The surface covered by this binder is mostly helical, with a hydrophobic pocket, several acidic side chains and the N-terminal loop alongside. It belongs to a HEPN AbiU2-like domain-containing protein from Flavobacteriaceae, and the binder is a nanobody. All structures and binding outcomes here are computed, not measured.

Target sequence: MYTSKDILFHIKHYENELTESYQLLGFLESGAVKGNTSVAQSSIEEVIKHIKFICFFTSCFLDIASSLRGLVDCDTHWERKFYLKNGFVVIYESVKTFGKHQKEIHSLIKSDFPQLEHRYKVITQNLRKLKKEHKYDKIIATFRNKAGAHYDENFEAYFENLKLIDKPISVKTLSDFANFLMSLIVFWSDLIDIFNNKTEKDMRAAKEKISGNDVTVITADLTNSESNENC

Starting nanobody: QVQLVESGGGLVQPGGRLRLSCAASGFTFEDYLMQWYRQSPGTERELVAAIMPRGTSTDYGDSVKGRFTISRDNAKTTVYLEMNSLKPEDTATYYCSARRMSDEYWGRGTQVTVSS

The two are predicted to dock like this:
């Protein structure tokens, strides 16, 4: 298992990645490129969908990585339950959201980024393997669908549902699904780079305009915490 | 089936330079954090350098900052360590490592000796 330091390095990296993705999203949604590029408006709208997906899945990774770091650093049985509970909720929500959009995502890749289609299929095959290995439908979905993921005035029912996920294998389960999320993020980051390189090239060729800082630094970035270096 | 094969080690004089390579196969290289570790006899392994997937963030051990540079070429599935201004205390076996949250692979190492 990763050390707390290795997990922290990933958290810091992906916080920065999320900030950059969110800034790009704001830039594209502002319409700043609309009159300044040869890129078709429909291509911009499709890339916006991909950026929204990377923002969502990166935030999911940050939450599960924070739970994993907490599991490495915690001292009590209850802290362990807290981090496992939060991590398993992230697995459920991220996998559910991915499954909802899997065909739409595939269609977008096939039409606009066909060179990435094989890589996307490998990711979906790996998810299927993980769901079988960790008994996603039997354990993870059951935990989330029962009261064990949220507070219940019937403490006995709440506590018994926590036992579904408080198992020796559960840290491996969180780690394996964190790897799946990282694979998605890396994939989408490469996709965004392909789009950005084409767009930047087109803007340079058409106009050579660099004066605008209309590429906005989103002012309250996701990494800015005014109280924080001691956390 | 996973392989990490280090190369580029050798004997060099103080102030010299070397470039280590680690050729990777048998896994999805682009998804992995790649690291260089080193170990001298009688010491524990220490982190030398780390590079995130896609090469966009790096980290270095304090004793090598400013002298060593890690890089990666995902098309060639290879990670590099450029070592400049080498000192006798850099003498060690250098190991390549590939890591994800649940996966860890190690190479067999390559020897670097800095001596006059």

Residues are numbered sequentially along each chain, not by an antibody scheme. Each replacement is made on the working design, the best one so far.

Q: In the binder's CDR2, R54 forms salt bridges with target E17, D190 and D193. Is R54->F predicted to improve on the starting design?

A: No, it is a large step backward, and R54 stays. Phenylalanine lies against target M182, S183 and V186, but cannot pair with the acids. Losing that charge pairing probably explains the drop.

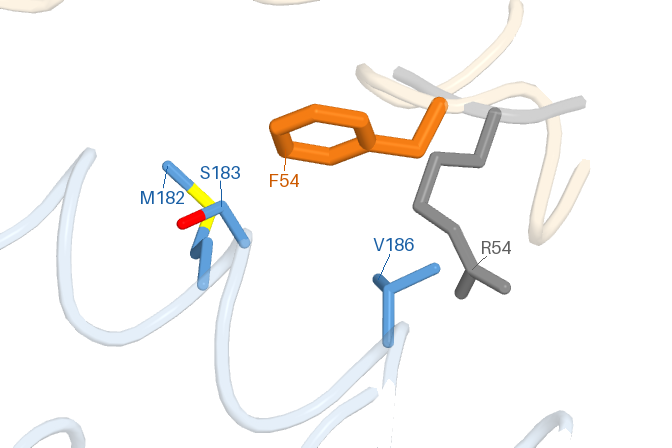
R54->F near target M182, S183 and V186 (blue), with the old side chain (gray) overlaid on the pose of the new one (orange). In every panel, a dashed line is a polar contact in that particular model; the description keeps to bonds found in a majority of the models.

Q: Binder P53 in CDR2 grazes target Y14 and V186, while R100 in CDR3 touches target N179 and makes a backbone hydrogen bond to Y2. Will P53->L with R100->N engage the target more strongly?

A: Yes, more strongly in the model, and this becomes the working design. L53 rests on target V186, and N100 hydrogen-bonds to target N179, giving up the Y2 bond. Either the hydrophobic contact or the new polar one could be responsible.

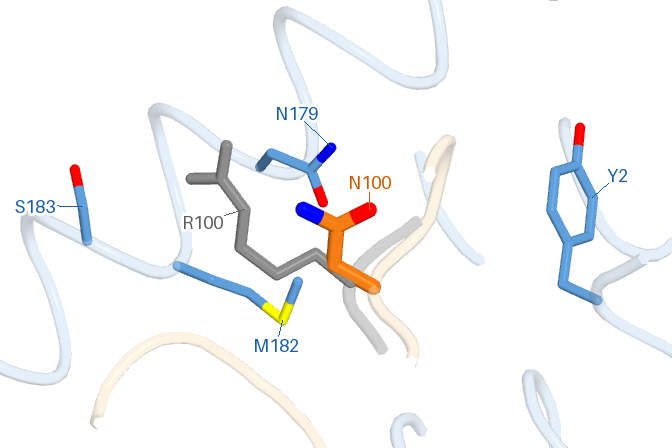
R100->N beside target Y2, N179, M182 and S183.

Q: Binder N100 now hydrogen-bonds to target N179. Would you expect N100->D to loosen the hold?

A: Yes, the predicted hold loosens, so N100 remains. Aspartate keeps that bond and adds a backbone bond to target Y2, so the contacts do not explain the loss. A negative charge may be unwelcome near this acidic helix.

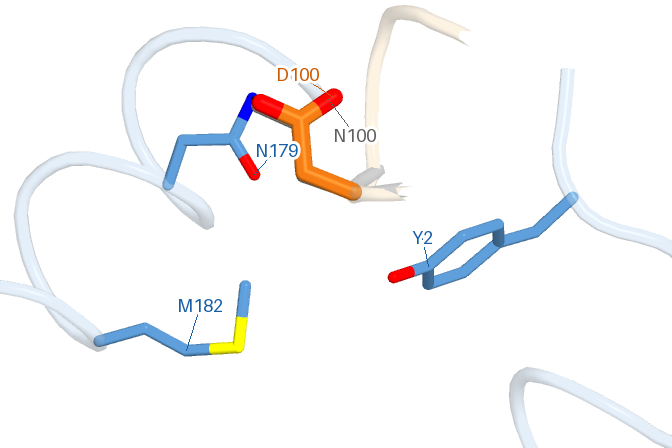
N100->D with target Y2, N179 and M182.

Q: Binder M52 in CDR2 touches target F9, H10, H13 and Y14. Binder M101 in CDR3 occupies the pocket, among target H10, F61, S175, A178 and M182. What do M52->E and M101->F do to binding?

A: They strengthen predicted binding, and both are carried forward. E52 touches only target F9 and H13. F101 leaves target H10 but adds packing against Y2, I7, L68 and N179. A better-filled pocket is a plausible cause, though this design cannot separate the replacements.

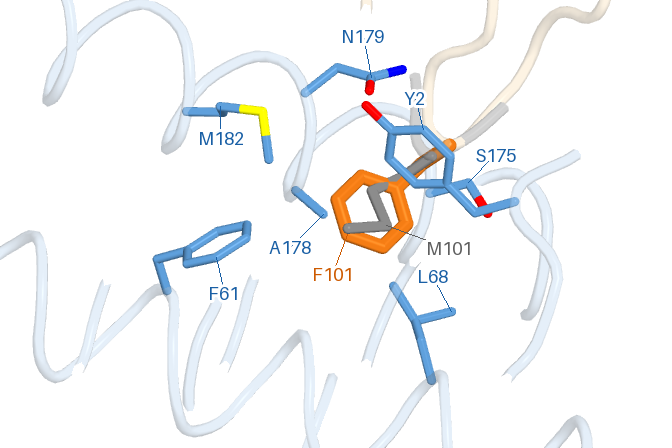
M101->F among target Y2, F61, L68, A178 and M182.

Q: Binder F101 sits in that pocket, and nearby D103 only brushes target M1. Is F101->Q with D103->R predicted to improve on the working design?

A: No, it is a major step backward, and neither is kept. R103 gains a backbone-to-backbone bond with target M1, but Q101 loses target I7, F61, L68 and M182. A polar amide probably suits this greasy lining poorly, although the charge reversal may also contribute.

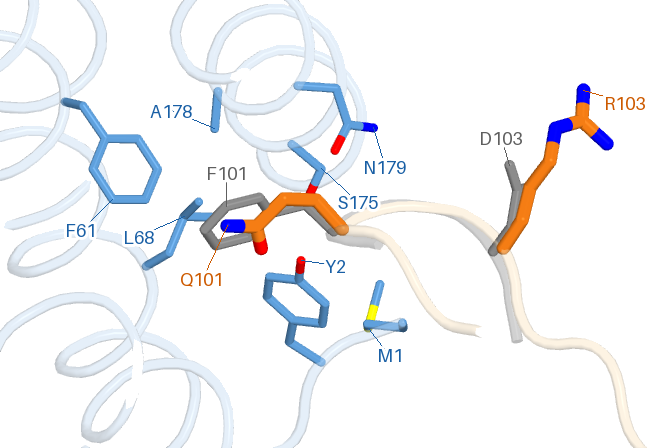
F101->Q and D103->R with target M1, Y2, F61 and L68.

Q: In the binder's CDR3, R99 lies against target Y2, bonds to it through the backbone and forms a salt bridge with target D6. Will R99->K let the binder engage more strongly?

A: Yes, stronger binding is predicted, and K99 joins the working design. Lysine preserves those interactions, while binder E104 gains a hydrogen bond to the backbone of target M1. Perhaps the smaller charged group helps the loop settle against the N-terminus.

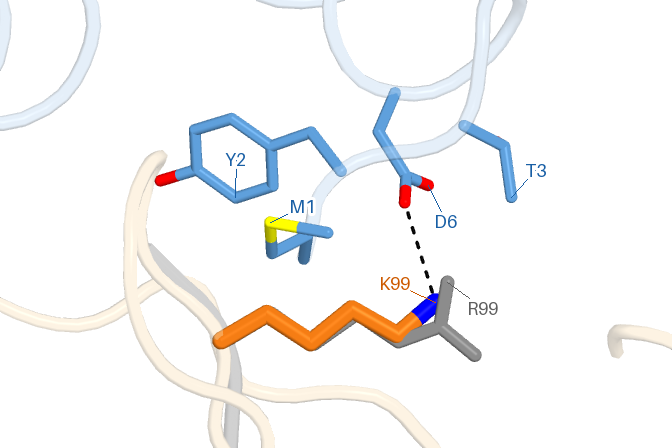
R99->K beside target M1, Y2, T3 and D6.

Q: Binder F101 reaches target F61 and L68 in the pocket, while binder D103 hardly meets target M1. Would you expect F101->Y with D103->N to loosen the hold?

A: Yes, the modelled hold loosens, and the pair is dropped. Y101 keeps the pocket contacts and hydrogen-bonds to target H10, but binder L33 loses contact with that histidine. N103 remains peripheral. Burying a hydroxyl may cost more than its bond repays, though D103->N could share the blame.

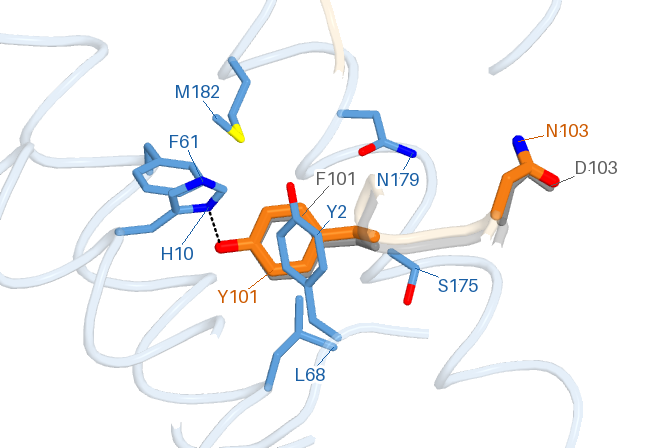
F101->Y and D103->N with target Y2, H10, F61 and L68.

Q: Binder K99 contacts target Y2 and pairs with D6, and binder N100 rests on target N179. What do K99->V and N100->M do to binding?

A: They weaken it in the prediction, so the working design stands. V99 touches target M1 and Y2, while M100 keeps the N179 contact and bonds to the Y2 backbone. The missing salt bridge to target D6 is a likely cost, but methionine's effect is not isolated.

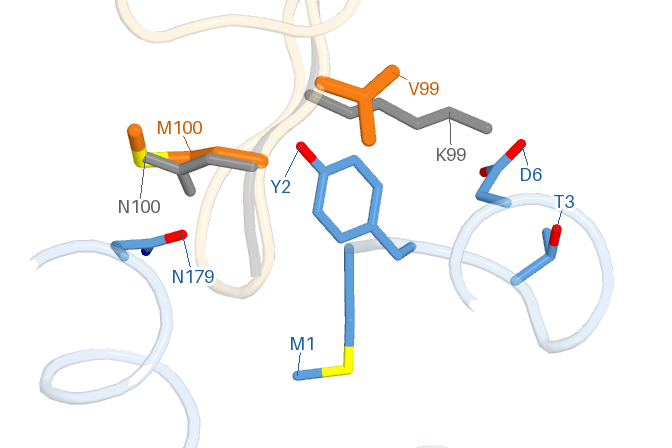
K99->V and N100->M near target M1, Y2, D6 and N179.

Q: Beside the pocket-filling F101, binder S102 hydrogen-bonds to target D176 and N179. Is F101->Y with S102->A predicted to be an improvement?

A: No, it falls far behind and is set aside. Y101 again bonds to target H10 as binder L33 loses that contact, and alanine cannot make serine's side-chain bonds. The drop exceeds that of the earlier tyrosine design, suggesting that the serine hydroxyl matters, although the two designs also differ at binder position 103.

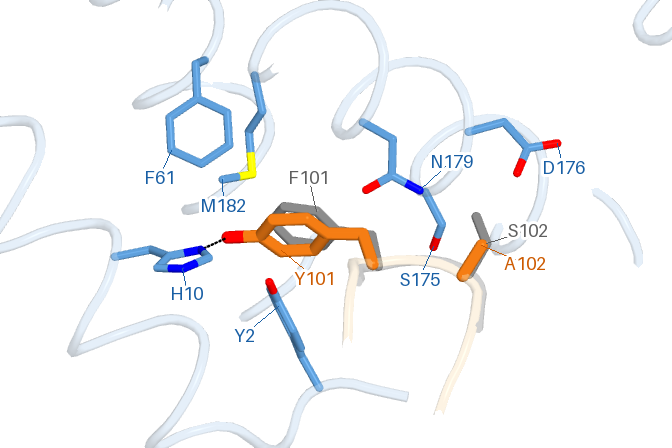
F101->Y and S102->A with target H10, F61, D176 and N179.

Q: The ring of binder F101 has target I7, F61 and L68 among its neighbours. Will F101->M, restoring the starting residue, engage the target more strongly?

A: No, less strongly according to the model, and F101 stays. Methionine keeps the backbone bonds to target S175 and N179 but loses I7 and L68. This single replacement supports a role for phenylalanine in the earlier gain, probably through fuller packing.

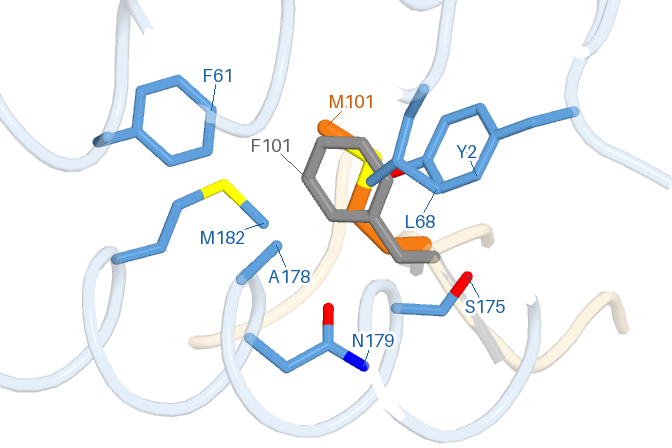
F101->M among target Y2, F61, L68 and M182.

Q: Binder F101 spans the pocket between target Y2, L68 and M182. Would you expect F101->W to loosen the hold?

A: No, the predicted hold is about the same, and the working design keeps F101. Tryptophan retains the same contacts and also reaches target A65. The pocket seems to accept a larger aromatic ring without rewarding it.

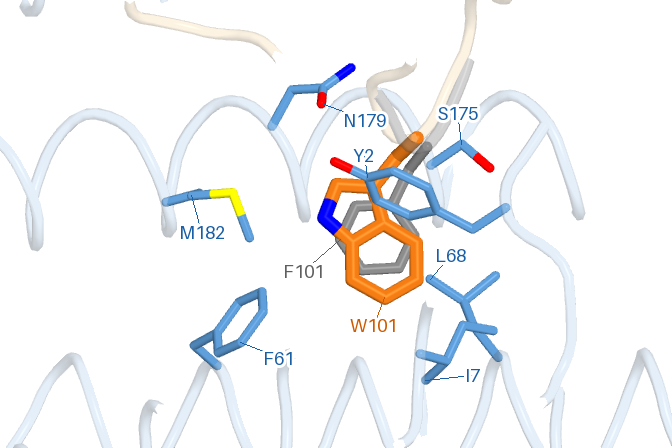
F101->W among target Y2, I7, F61, L68 and M182.

Q: Binder R54 now lies along target V186 and S189, with salt bridges to D190 and D193. What does R54->T do to binding?

A: It weakens computed binding, so arginine is retained. Threonine only skims target V186 and forms no salt bridge. Both a bulky and a small neutral residue fare worse here, which points to a need for positive charge with reach.

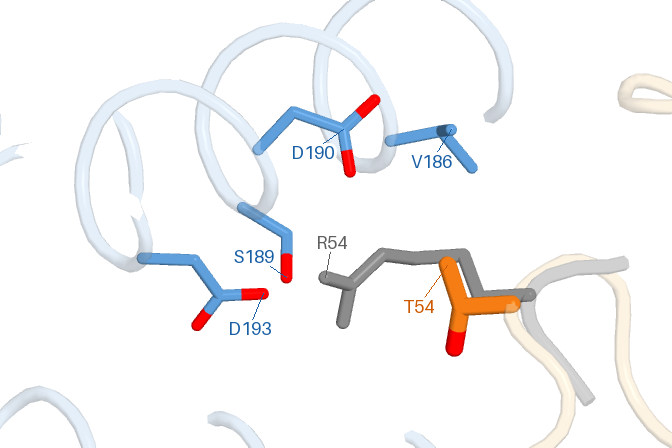
R54->T beside target V186, S189, D190 and D193.

Q: Binder F101 meets the aromatic target residues Y2 and F61, along with I7 and L68. Is F101->I predicted to improve on the working design?

A: No, it is a step backward and is not adopted. Isoleucine keeps much of the pocket and bonds to the backbone of target Y2, but misses I7 and F61. Binder K99 also loses its bond to Y2. Hydrophobicity alone appears insufficient without a ring's reach and breadth.

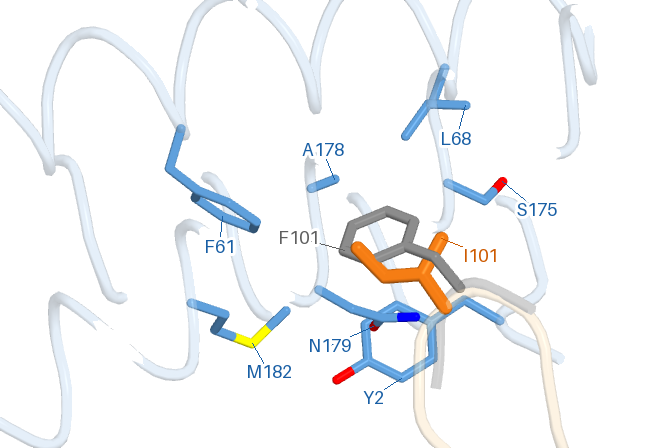
F101->I among target Y2, F61, L68 and M182.

Q: Binder Y32 in CDR1 has no lasting contact with the target, while E104 in CDR3 hydrogen-bonds to the backbone of target M1. Will Y32->W with E104->Q engage the target more strongly?

A: No, about as strongly in the model, and neither is carried forward. W32 stays off the interface, and Q104 loses the bond. Elsewhere, binder D31 touches target S183 and binder E52 bonds to target H13. These small changes may cancel, or may simply matter little.

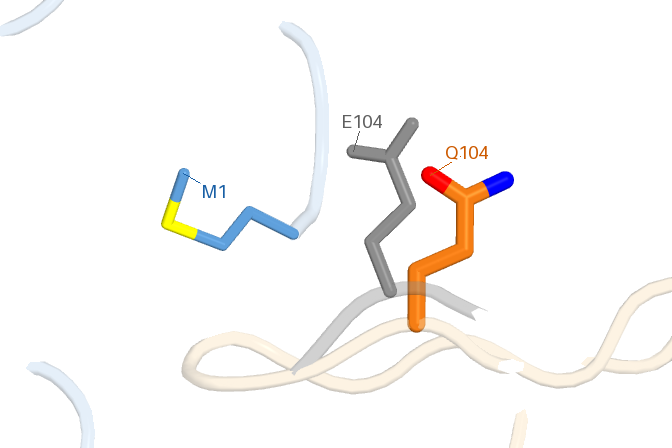
E104->Q next to target M1.

The best design overall carries M52->E, P53->L, R99->K, R100->N and M101->F. It is predicted to bind far better than the starting nanobody, and its interface is modelled with confidence.

Final nanobody: QVQLVESGGGLVQPGGRLRLSCAASGFTFEDYLMQWYRQSPGTERELVAAIELRGTSTDYGDSVKGRFTISRDNAKTTVYLEMNSLKPEDTATYYCSAKNFSDEYWGRGTQVTVSS

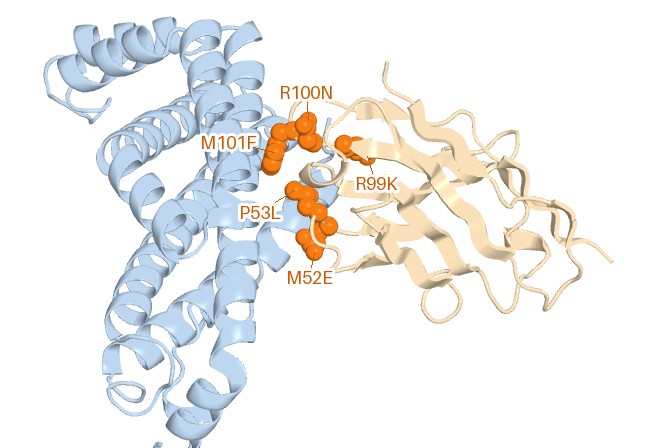
The final complex, with the target in pale blue, the binder in pale orange and the replaced side chains as orange spheres.

Against this target, the predictions favor a large hydrophobic aromatic residue at binder position 101, phenylalanine or tryptophan, in the pocket lined by target Y2, I7, F61, L68, A178 and M182. Around it they favor lysine at 99 to pair with target D6, neutral asparagine at 100 against target N179, and probably serine at 102 to bond with target D176 and N179.

In CDR2, they favor arginine at 54, reaching target D190 and D193. Binder L53 covers target M182 and V186, and binder L33, E52, S57 and D59 gather around target F9, though their individual contributions are untested.

They argue against removing the positive charge at binder position 54, placing aspartate at 100, or shrinking 101 to an aliphatic side chain. Paired replacements also suggest avoiding glutamine or tyrosine at 101, and keeping both the charge at 99 and the hydroxyl at 102.